# A nanobody against a putative HNH endonuclease

The target was the putative DNA-binding HNH endonuclease from Perisivirus Pr.

Target sequence: MDYDCISKLIKYSPESGKLFWVKRDDVCKSWNTRYAGKEAFTATLNGYKYGKILGKNYYAHRIAWLIMNGEFADEIDHIDGNRSNNIYNNLRSVSHQNNMKKYNYAVKQ

Starting nanobody, numbered sequentially along the chain: QVQLVESGGGLVQAGGSLRLSCAASGFTLSPNALYWYRQAPGKEREWVAAIILRSGSTEYADSVKGRFTISRDNAKNTVYLQMNSLKPEDTAVYYCYVYKGGDYWGQGTQVTVSA

Here is the predicted structure of the unmutated complex.
Amino acid sequence: MDYDCISKLIKYSPESGKLFWVKRDDVCKSWNTRYAGKEAFTATLNGYKYGKILGKNYYAHRIAWLIMNGEFADEIDHIDGNRSNNIYNNLRSVSHQNNMKKYNYAVKQ
Amino acid sequence: QVQLVESGGGLVQAGGSLRLSCAASGFTLSPNALYWYRQAPGKEREWVAAIILRSGSTEYADSVKGRFTISRDNAKNTVYLQMNSLKPEDTAVYYCYVYKGGDYWGQGTQVTVSA
């Protein structure tokens, strides 16, 4: 799934790190009453927030990155080490590199 | 090749204002967003503000909300960061950033806010 699909279903708050279900015209009224505007991705797996979109599992931080940047990154690091803290300032792209900063990132290129 | 060039940094007294510019060149600009980050000496680089280019909507870190405003000039392929009510803790090197198939950073512009 890409940005155009997911951004119609999920809203991301960079300040809170939370994902929310968006109201949909293609579902029954009871679904919107139950879920629209409510927090999505509240389940955890190994400390990561995760959830399902259209039958597929995703980590919350990958969806947050997709919404903000329009594409998935290879890997996303949680700067403070708290895997459930998806405030945008706590996320950074990680490539094949490690460097001598907090998480030893290397510049790709 | 993508290039981002920041300008507009300088020395200013607390309570003052500066406007930073990020000029983009070397590509058809199509990233979803353009970001401002900053890095103070001895600290991690941190996100400050973003503009979602597709929608024009803006997002800010809590530490700068109400004081900083991001805007764009499509004719100049340039994004601005208006910084008002500056505080000594805003002292940092400011970088613009895009993610498009990888990370692209400018070289940075120094902002120094004296007490």

All structures and outcomes here were computed, and none came from a binding measurement.

## The CDRs and the surface around target N69

The first candidate combined L29I, N32G and L34M in CDR1, and its predicted binding was much weaker than that of the start. Binder N32 had rested against target Y3, N69 and G70 and hydrogen-bonded to the backbone of I67 and M68, whereas binder L29 and L34 had no steady target contact. The candidate could not be placed reliably. Losing the asparagine side chain was a plausible cause, though the other mutations could have disturbed the loop.

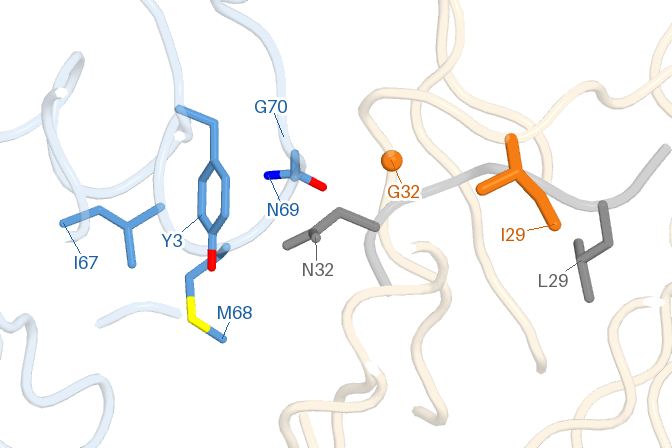
N32G and L29I are shown with target Y3, I67, M68 and N69, with old side chains in gray, new ones in orange and target residues in blue. Here and below, any dashes link polar atoms that lie close in one sampled model; the description keeps to bonds found in a majority of the models.

Y99V, made alone in CDR3 of the starting design, was strongly disfavored by the calculation. The tyrosine had lain across target W65, N69, E71, A73 and S93, and no dependable pose emerged with valine. A short, branched side chain probably could not cover the patch that the ring had spanned.

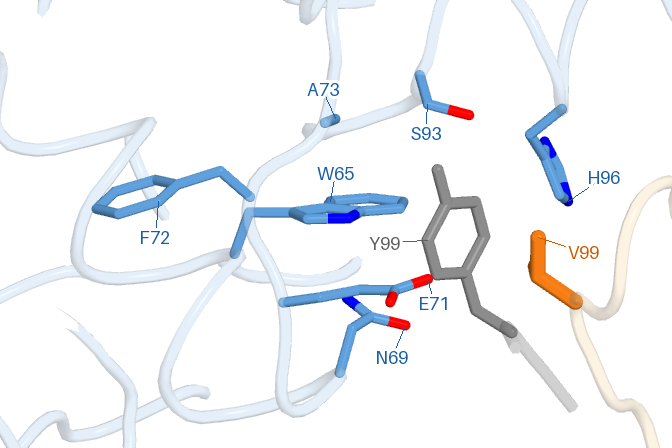
Y99V is shown with target W65, N69, E71, A73 and S93.

With N32Y, I52R and Y99F together, the nanobody was expected to be a much weaker binder. Its placement was uncertain. The mutations exchanged the hydrogen-bonding amide at position 32 for a bulky ring, put a charge where I52 in CDR2 had grazed target M68, and removed the hydroxyl at position 99. Whether phenylalanine alone would have been tolerated remained open.

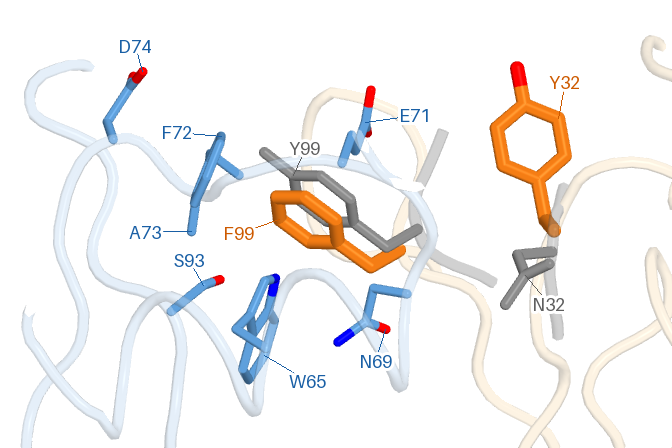
Y99F and N32Y appear with target W65, N69, E71 and A73.

The next candidate carried Y35F, K100E and G101N, and predicted binding fell sharply. Binder Y35 had hydrogen-bonded to target N69, Y88 and the M68 backbone. Target E71 had formed a salt bridge with binder K100 and a hydrogen bond with the backbone of binder G101. A glutamate facing that acid could have been repelled, but without a trustworthy pose the cause stayed unresolved.

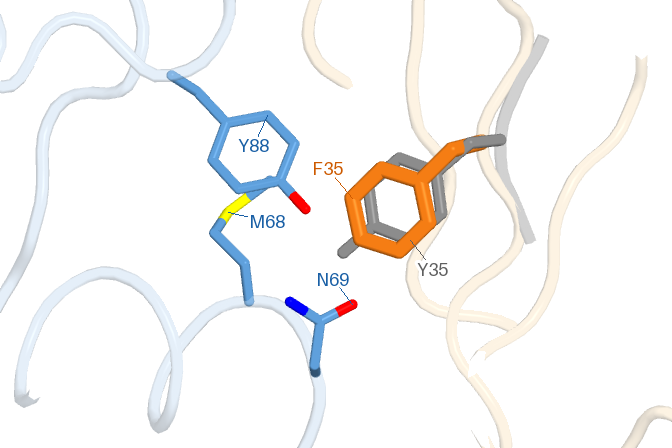
Y35F is shown with target M68, N69 and Y88, with the candidate laid onto the earlier design's pose.

N32R, I52N and Y99R were heavily disfavored as a set. Long, charged arginines replaced both the amide that had bonded to the target's I67 and M68 backbone and the ring that had met target W65. Either might have fitted poorly, but no convincing complex was found, and their effects could not be separated from that of I52N.

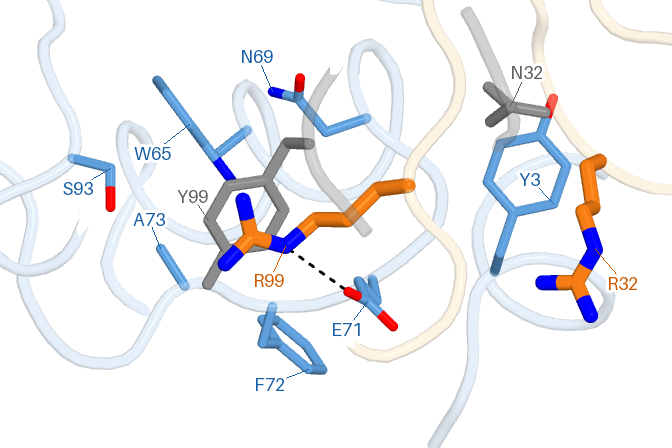
Y99R and N32R are drawn with target Y3, W65, N69 and E71.

Y35F was then tried alone in CDR1 and gave weaker predicted binding than the start. Phenylalanine kept the ring that had leaned on target M68, N69 and Y88 but lacked the hydroxyl for hydrogen bonding to them. Although the new pose was unreliable, the comparison suggested that this site valued a polar group as well as a ring.

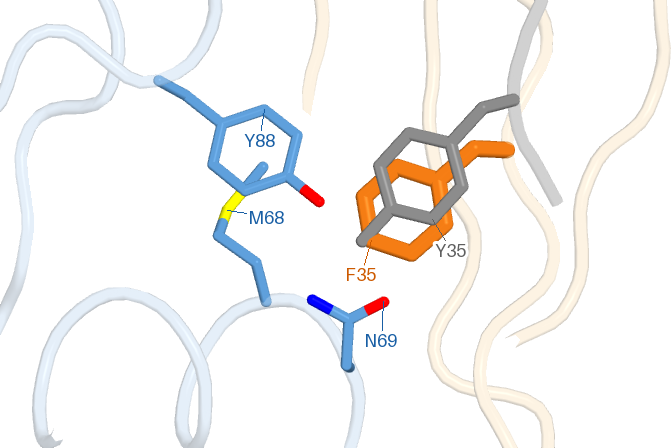
Y35F is shown beside target M68, N69 and Y88.

## CDR2 and target P14

E59M was expected to make a far weaker binder. The glutamate had sat against target P14, and the methionine candidate had no well-defined placement. A nonpolar side chain would ordinarily suit a proline neighbor, so the contacts did not explain the result. The starting sequence remained the working design.

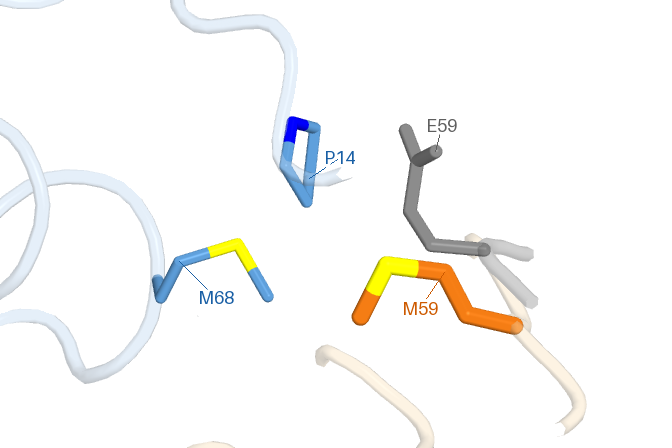
E59M appears with target P14 and M68.

## CDR1 at target M68 and CDR3 near target E71

A33S, Y35M and D103E came next, and predicted binding was stronger. Binder A33 had only brushed target M68. Serine hydrogen-bonded to the backbone of that residue, lay against target N69 and shared a backbone-to-backbone hydrogen bond with it. Binder M35 kept the packing against target M68, N69 and Y88 without the tyrosine's hydrogen bonds, and binder E103 rested on target S93, to which the aspartate had hydrogen-bonded.

The pose also shifted. In the binder's framework, Y37 gained a hydrogen bond to target Y88 and W47 reached target M68, while binder N32 lost its hold on target Y3 and the I67 and M68 backbone. This comparison could not credit any single mutation, and all three entered the working design.

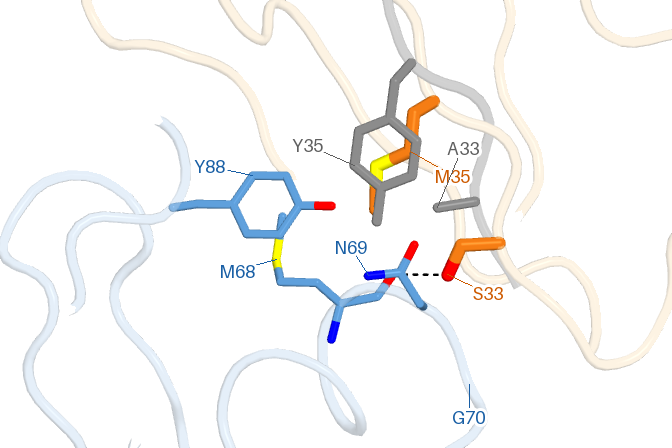
Y35M and A33S are shown with target M68, N69, G70 and Y88.

On this new background, Y99N was strongly disfavored by the calculation. Of the target patch that tyrosine had covered, asparagine reached only N69. Binder S33 also lost its packing against target N69, as did binder E103 against target S93. The large ring therefore seemed to support nearby contacts as well as making its own.

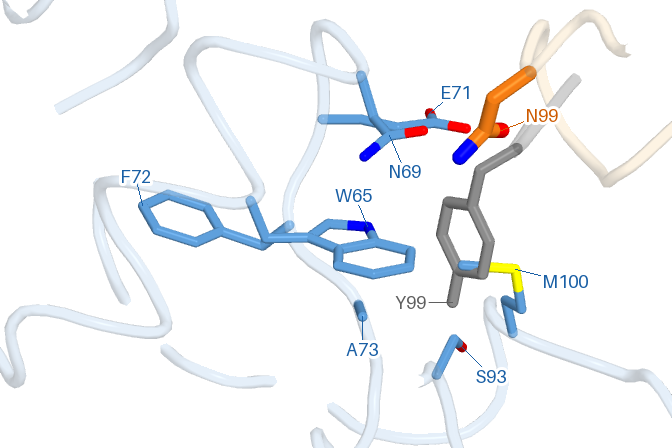
Y99N is drawn with target W65, N69, E71, A73 and S93.

Reverting position 33 with S33A weakened predicted binding. Alanine made only glancing contact with target M68, and the hydrogen bonds to the target backbone at M68 and N69 disappeared. This isolated a contribution from serine, most likely through its hydroxyl, which can pair with an exposed backbone group while taking up little room. The working design kept S33.

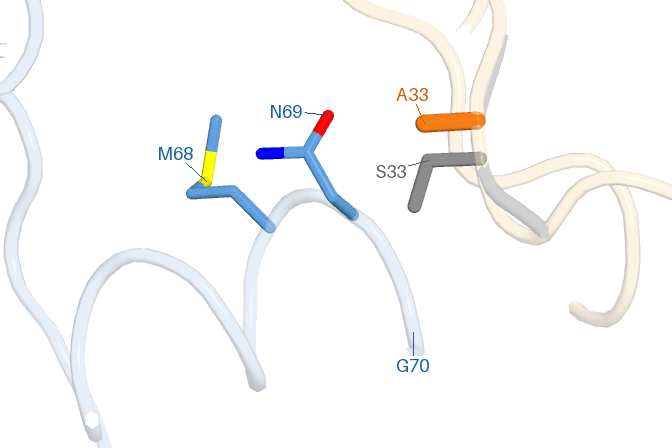
S33A appears beside target M68, N69 and G70.

The K100Y candidate was expected to be a weaker binder than the working design. By this stage the lysine no longer formed its original salt bridge and only skimmed target E71, and tyrosine did the same. A lost long-range attraction to the acid was possible, but the direct contacts offered no explanation.

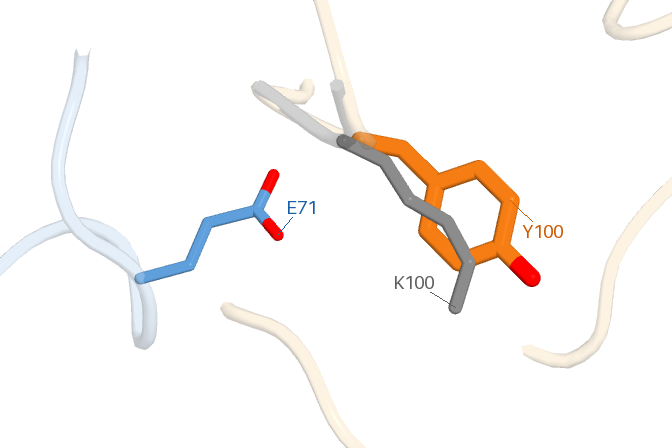
K100Y is shown with target E71.

Trimming the side chain with Y99A was disfavored by the calculation. Alanine retained contact with target N69 but gave up W65, E71, A73 and S93, and the pose shifted. Binder S33 stopped packing against target N69, and binder D62 drew away from target E15. Separating those like charges apparently did not make up for the missing ring.

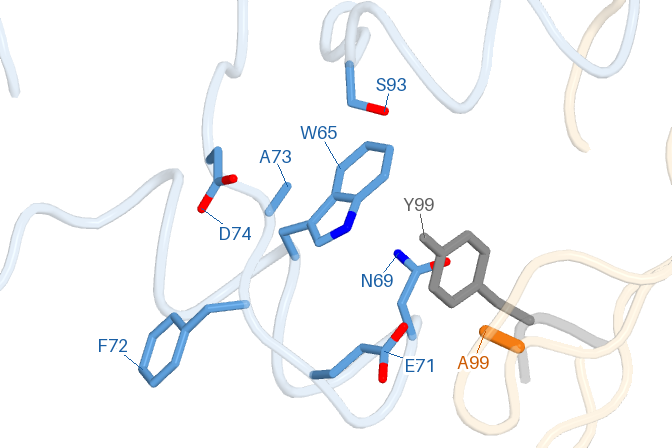
Y99A is drawn with target W65, N69, E71, A73 and S93.

M35H made predicted binding stronger. Histidine still pressed against target M68 and Y88, and it added hydrogen bonds to target N69 and the M68 backbone. Elsewhere, binder W47 settled against target N89, binder R54 met target Y3, and binder E103 hydrogen-bonded to target S93, although the bond between binder Y37 and target Y88 was lost. As with the earlier comparison of tyrosine and phenylalanine, the site appeared to prefer a side chain that could both pack and hydrogen-bond. H35 was carried forward.

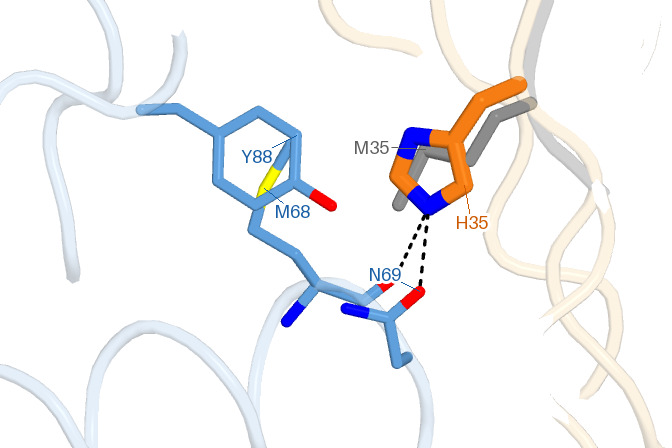
M35H appears with target M68, N69 and Y88.

With H35 in place, Y99K was expected to give a much weaker binder. Lysine lay along target E71 and formed a salt bridge with it, but left target W65, N69, A73 and S93 behind. Binder R54 also lost its packing against target Y3. An ion pair, which must compete with water, seemed a poor exchange for broad aromatic contact.

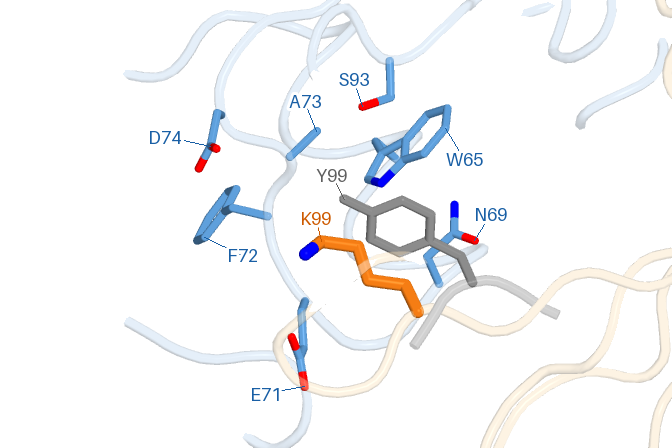
Y99K is shown with target W65, N69, E71, A73 and S93.

S33T was favored by the calculation. Threonine preserved the hydrogen bond to the target's M68 backbone and packed against M68, where serine had packed against target N69. Binder I52 meanwhile loosened its contact with target Y3 and M68. The added methyl group plausibly suited the nonpolar methionine while the hydroxyl kept its partner, consistent with the order of threonine over serine over alanine. T33 joined the working design.

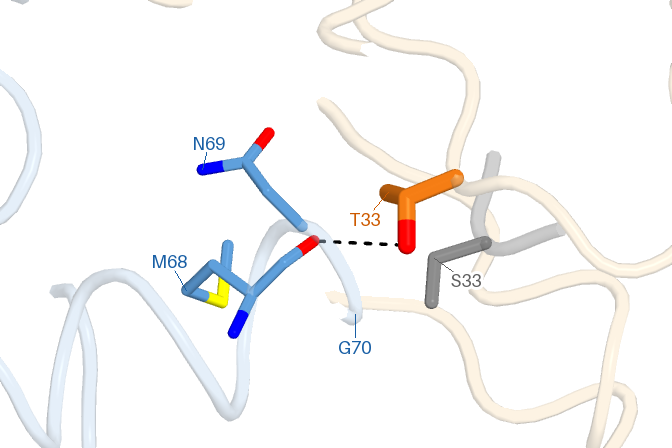
S33T is drawn beside target M68, N69 and G70.

After H35V, predicted binding was far weaker. In the working design, histidine had lain against target M68 and Y88 and hydrogen-bonded to N69, whereas valine scarcely reached any of them. Binder Y37 gained packing and a hydrogen bond with target Y88, and binder T33 met target N69, but binder E59 lost target P14. Valine was probably too short for the site, and it offered no polar group.

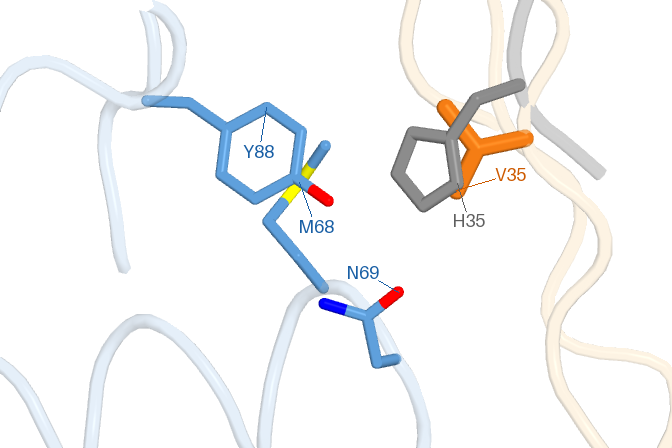
H35V appears with target M68, N69 and Y88.

The combination of H35Y, I52H and Y99Q was strongly disfavored. The nanobody adopted a different pose, in which Y35 retained only target M68. Binder H52 lay loosely near target K11 and Y12, away from the isoleucine's light contacts with target Y3, I67 and M68. Binder Q99 met target Y3 instead of the patch around W65. Loss of Y99 was a reasonable suspect, given the single mutations there, but it was not isolated.

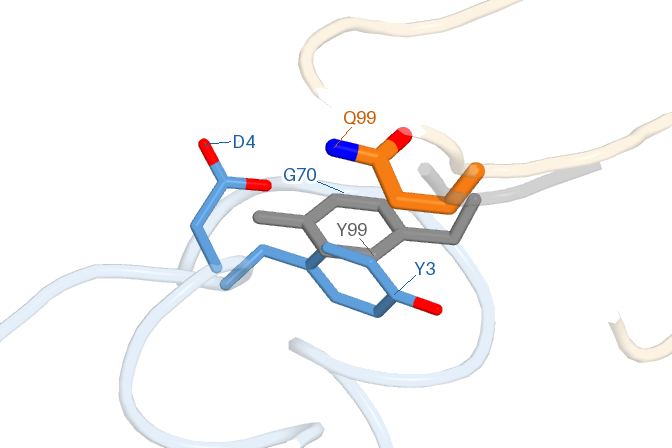
Y99Q is shown with target Y3, D4 and G70, with the old binder laid onto the new pose.

Another candidate joined H35Y and Y99Q with E103D and was expected to bind much more weakly than the working design. The replaced residues had engaged the target around M68, W65 and S93, respectively, and no reliable pose showed what became of those contacts. Y35 and D103 had both been accommodated in the starting complex, which pointed tentatively to glutamine, though either reversion could also have carried a cost.

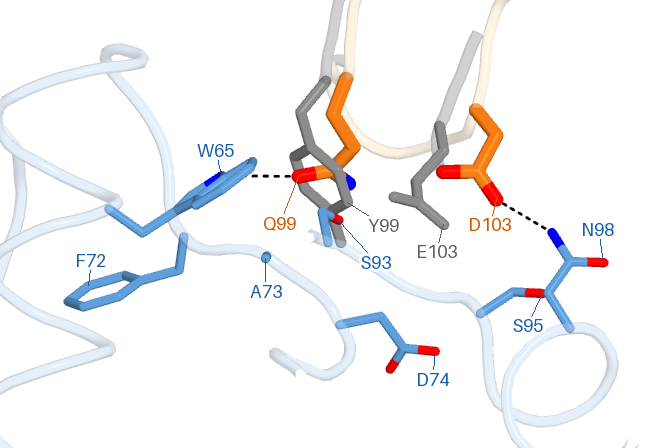
Y99Q and E103D are drawn with target W65, A73, D74 and S93.

## CDR2 and the target helix at Y3 and D4

R54Y greatly weakened predicted binding. Arginine had rested against target Y3 and formed a salt bridge with target D4. Tyrosine touched both residues but could not supply the charge, and a new contact between binder T33 and target N69 did not compensate. The pairing with D4 was probably the important loss.

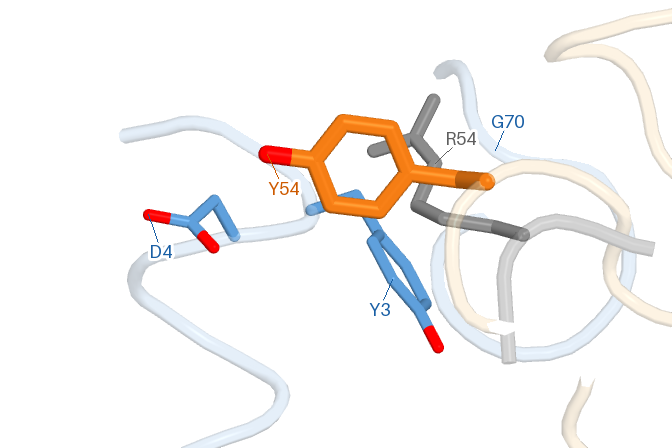
R54Y appears with target Y3, D4 and G70.

## The whole interface

The best design overall was the working design reached with S33T, which differed from the start by A33T, Y35H and D103E. Its predicted binding was far stronger than that of the starting nanobody, and its interface was modelled with confidence.

Final nanobody sequence: QVQLVESGGGLVQAGGSLRLSCAASGFTLSPNTLHWYRQAPGKEREWVAAIILRSGSTEYADSVKGRFTISRDNAKNTVYLQMNSLKPEDTAVYYCYVYKGGEYWGQGTQVTVSA

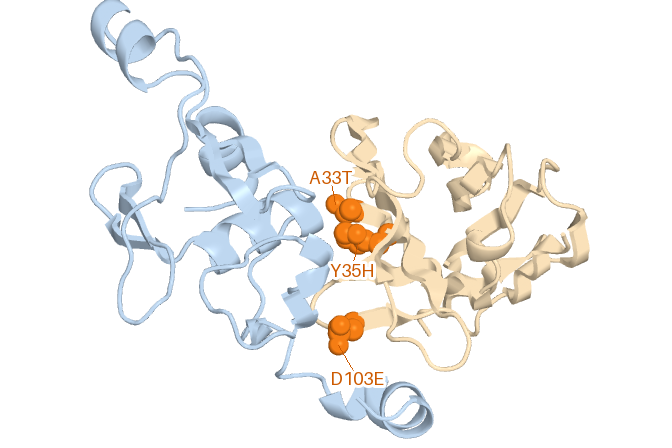
The whole final complex is shown with the target in pale blue, the binder in pale orange and the side chains that differ from the start as orange spheres.

The predictions favored a CDR1 that combined close packing with hydrogen bonding around target M68, N69 and Y88. At binder position 33, that meant a small hydroxyl-bearing residue able to reach the target backbone, with threonine the best of those tried. At position 35 it meant a polar ring: histidine outperformed methionine and valine, and tyrosine outperformed phenylalanine.

In CDR3, the calculation favored tyrosine at position 99, spread across target W65, N69, E71, A73 and S93. Every candidate that replaced it fared worse, although phenylalanine, arginine and glutamine were tried only alongside other mutations. In CDR2, it favored a positively charged R54 beside target D4. Binder E59 and K100 were also worth keeping, for less clear reasons. The separate value of binder E103 was never established, nor was that of framework W47, which lay against target P14, M68, Y88 and N89.

The changes to avoid, by these predictions, were shrinking the side chains at 35 or 99, removing the polar groups at 33 or 35, taking the charge from 54, and trading the broad contact of Y99 for a salt bridge.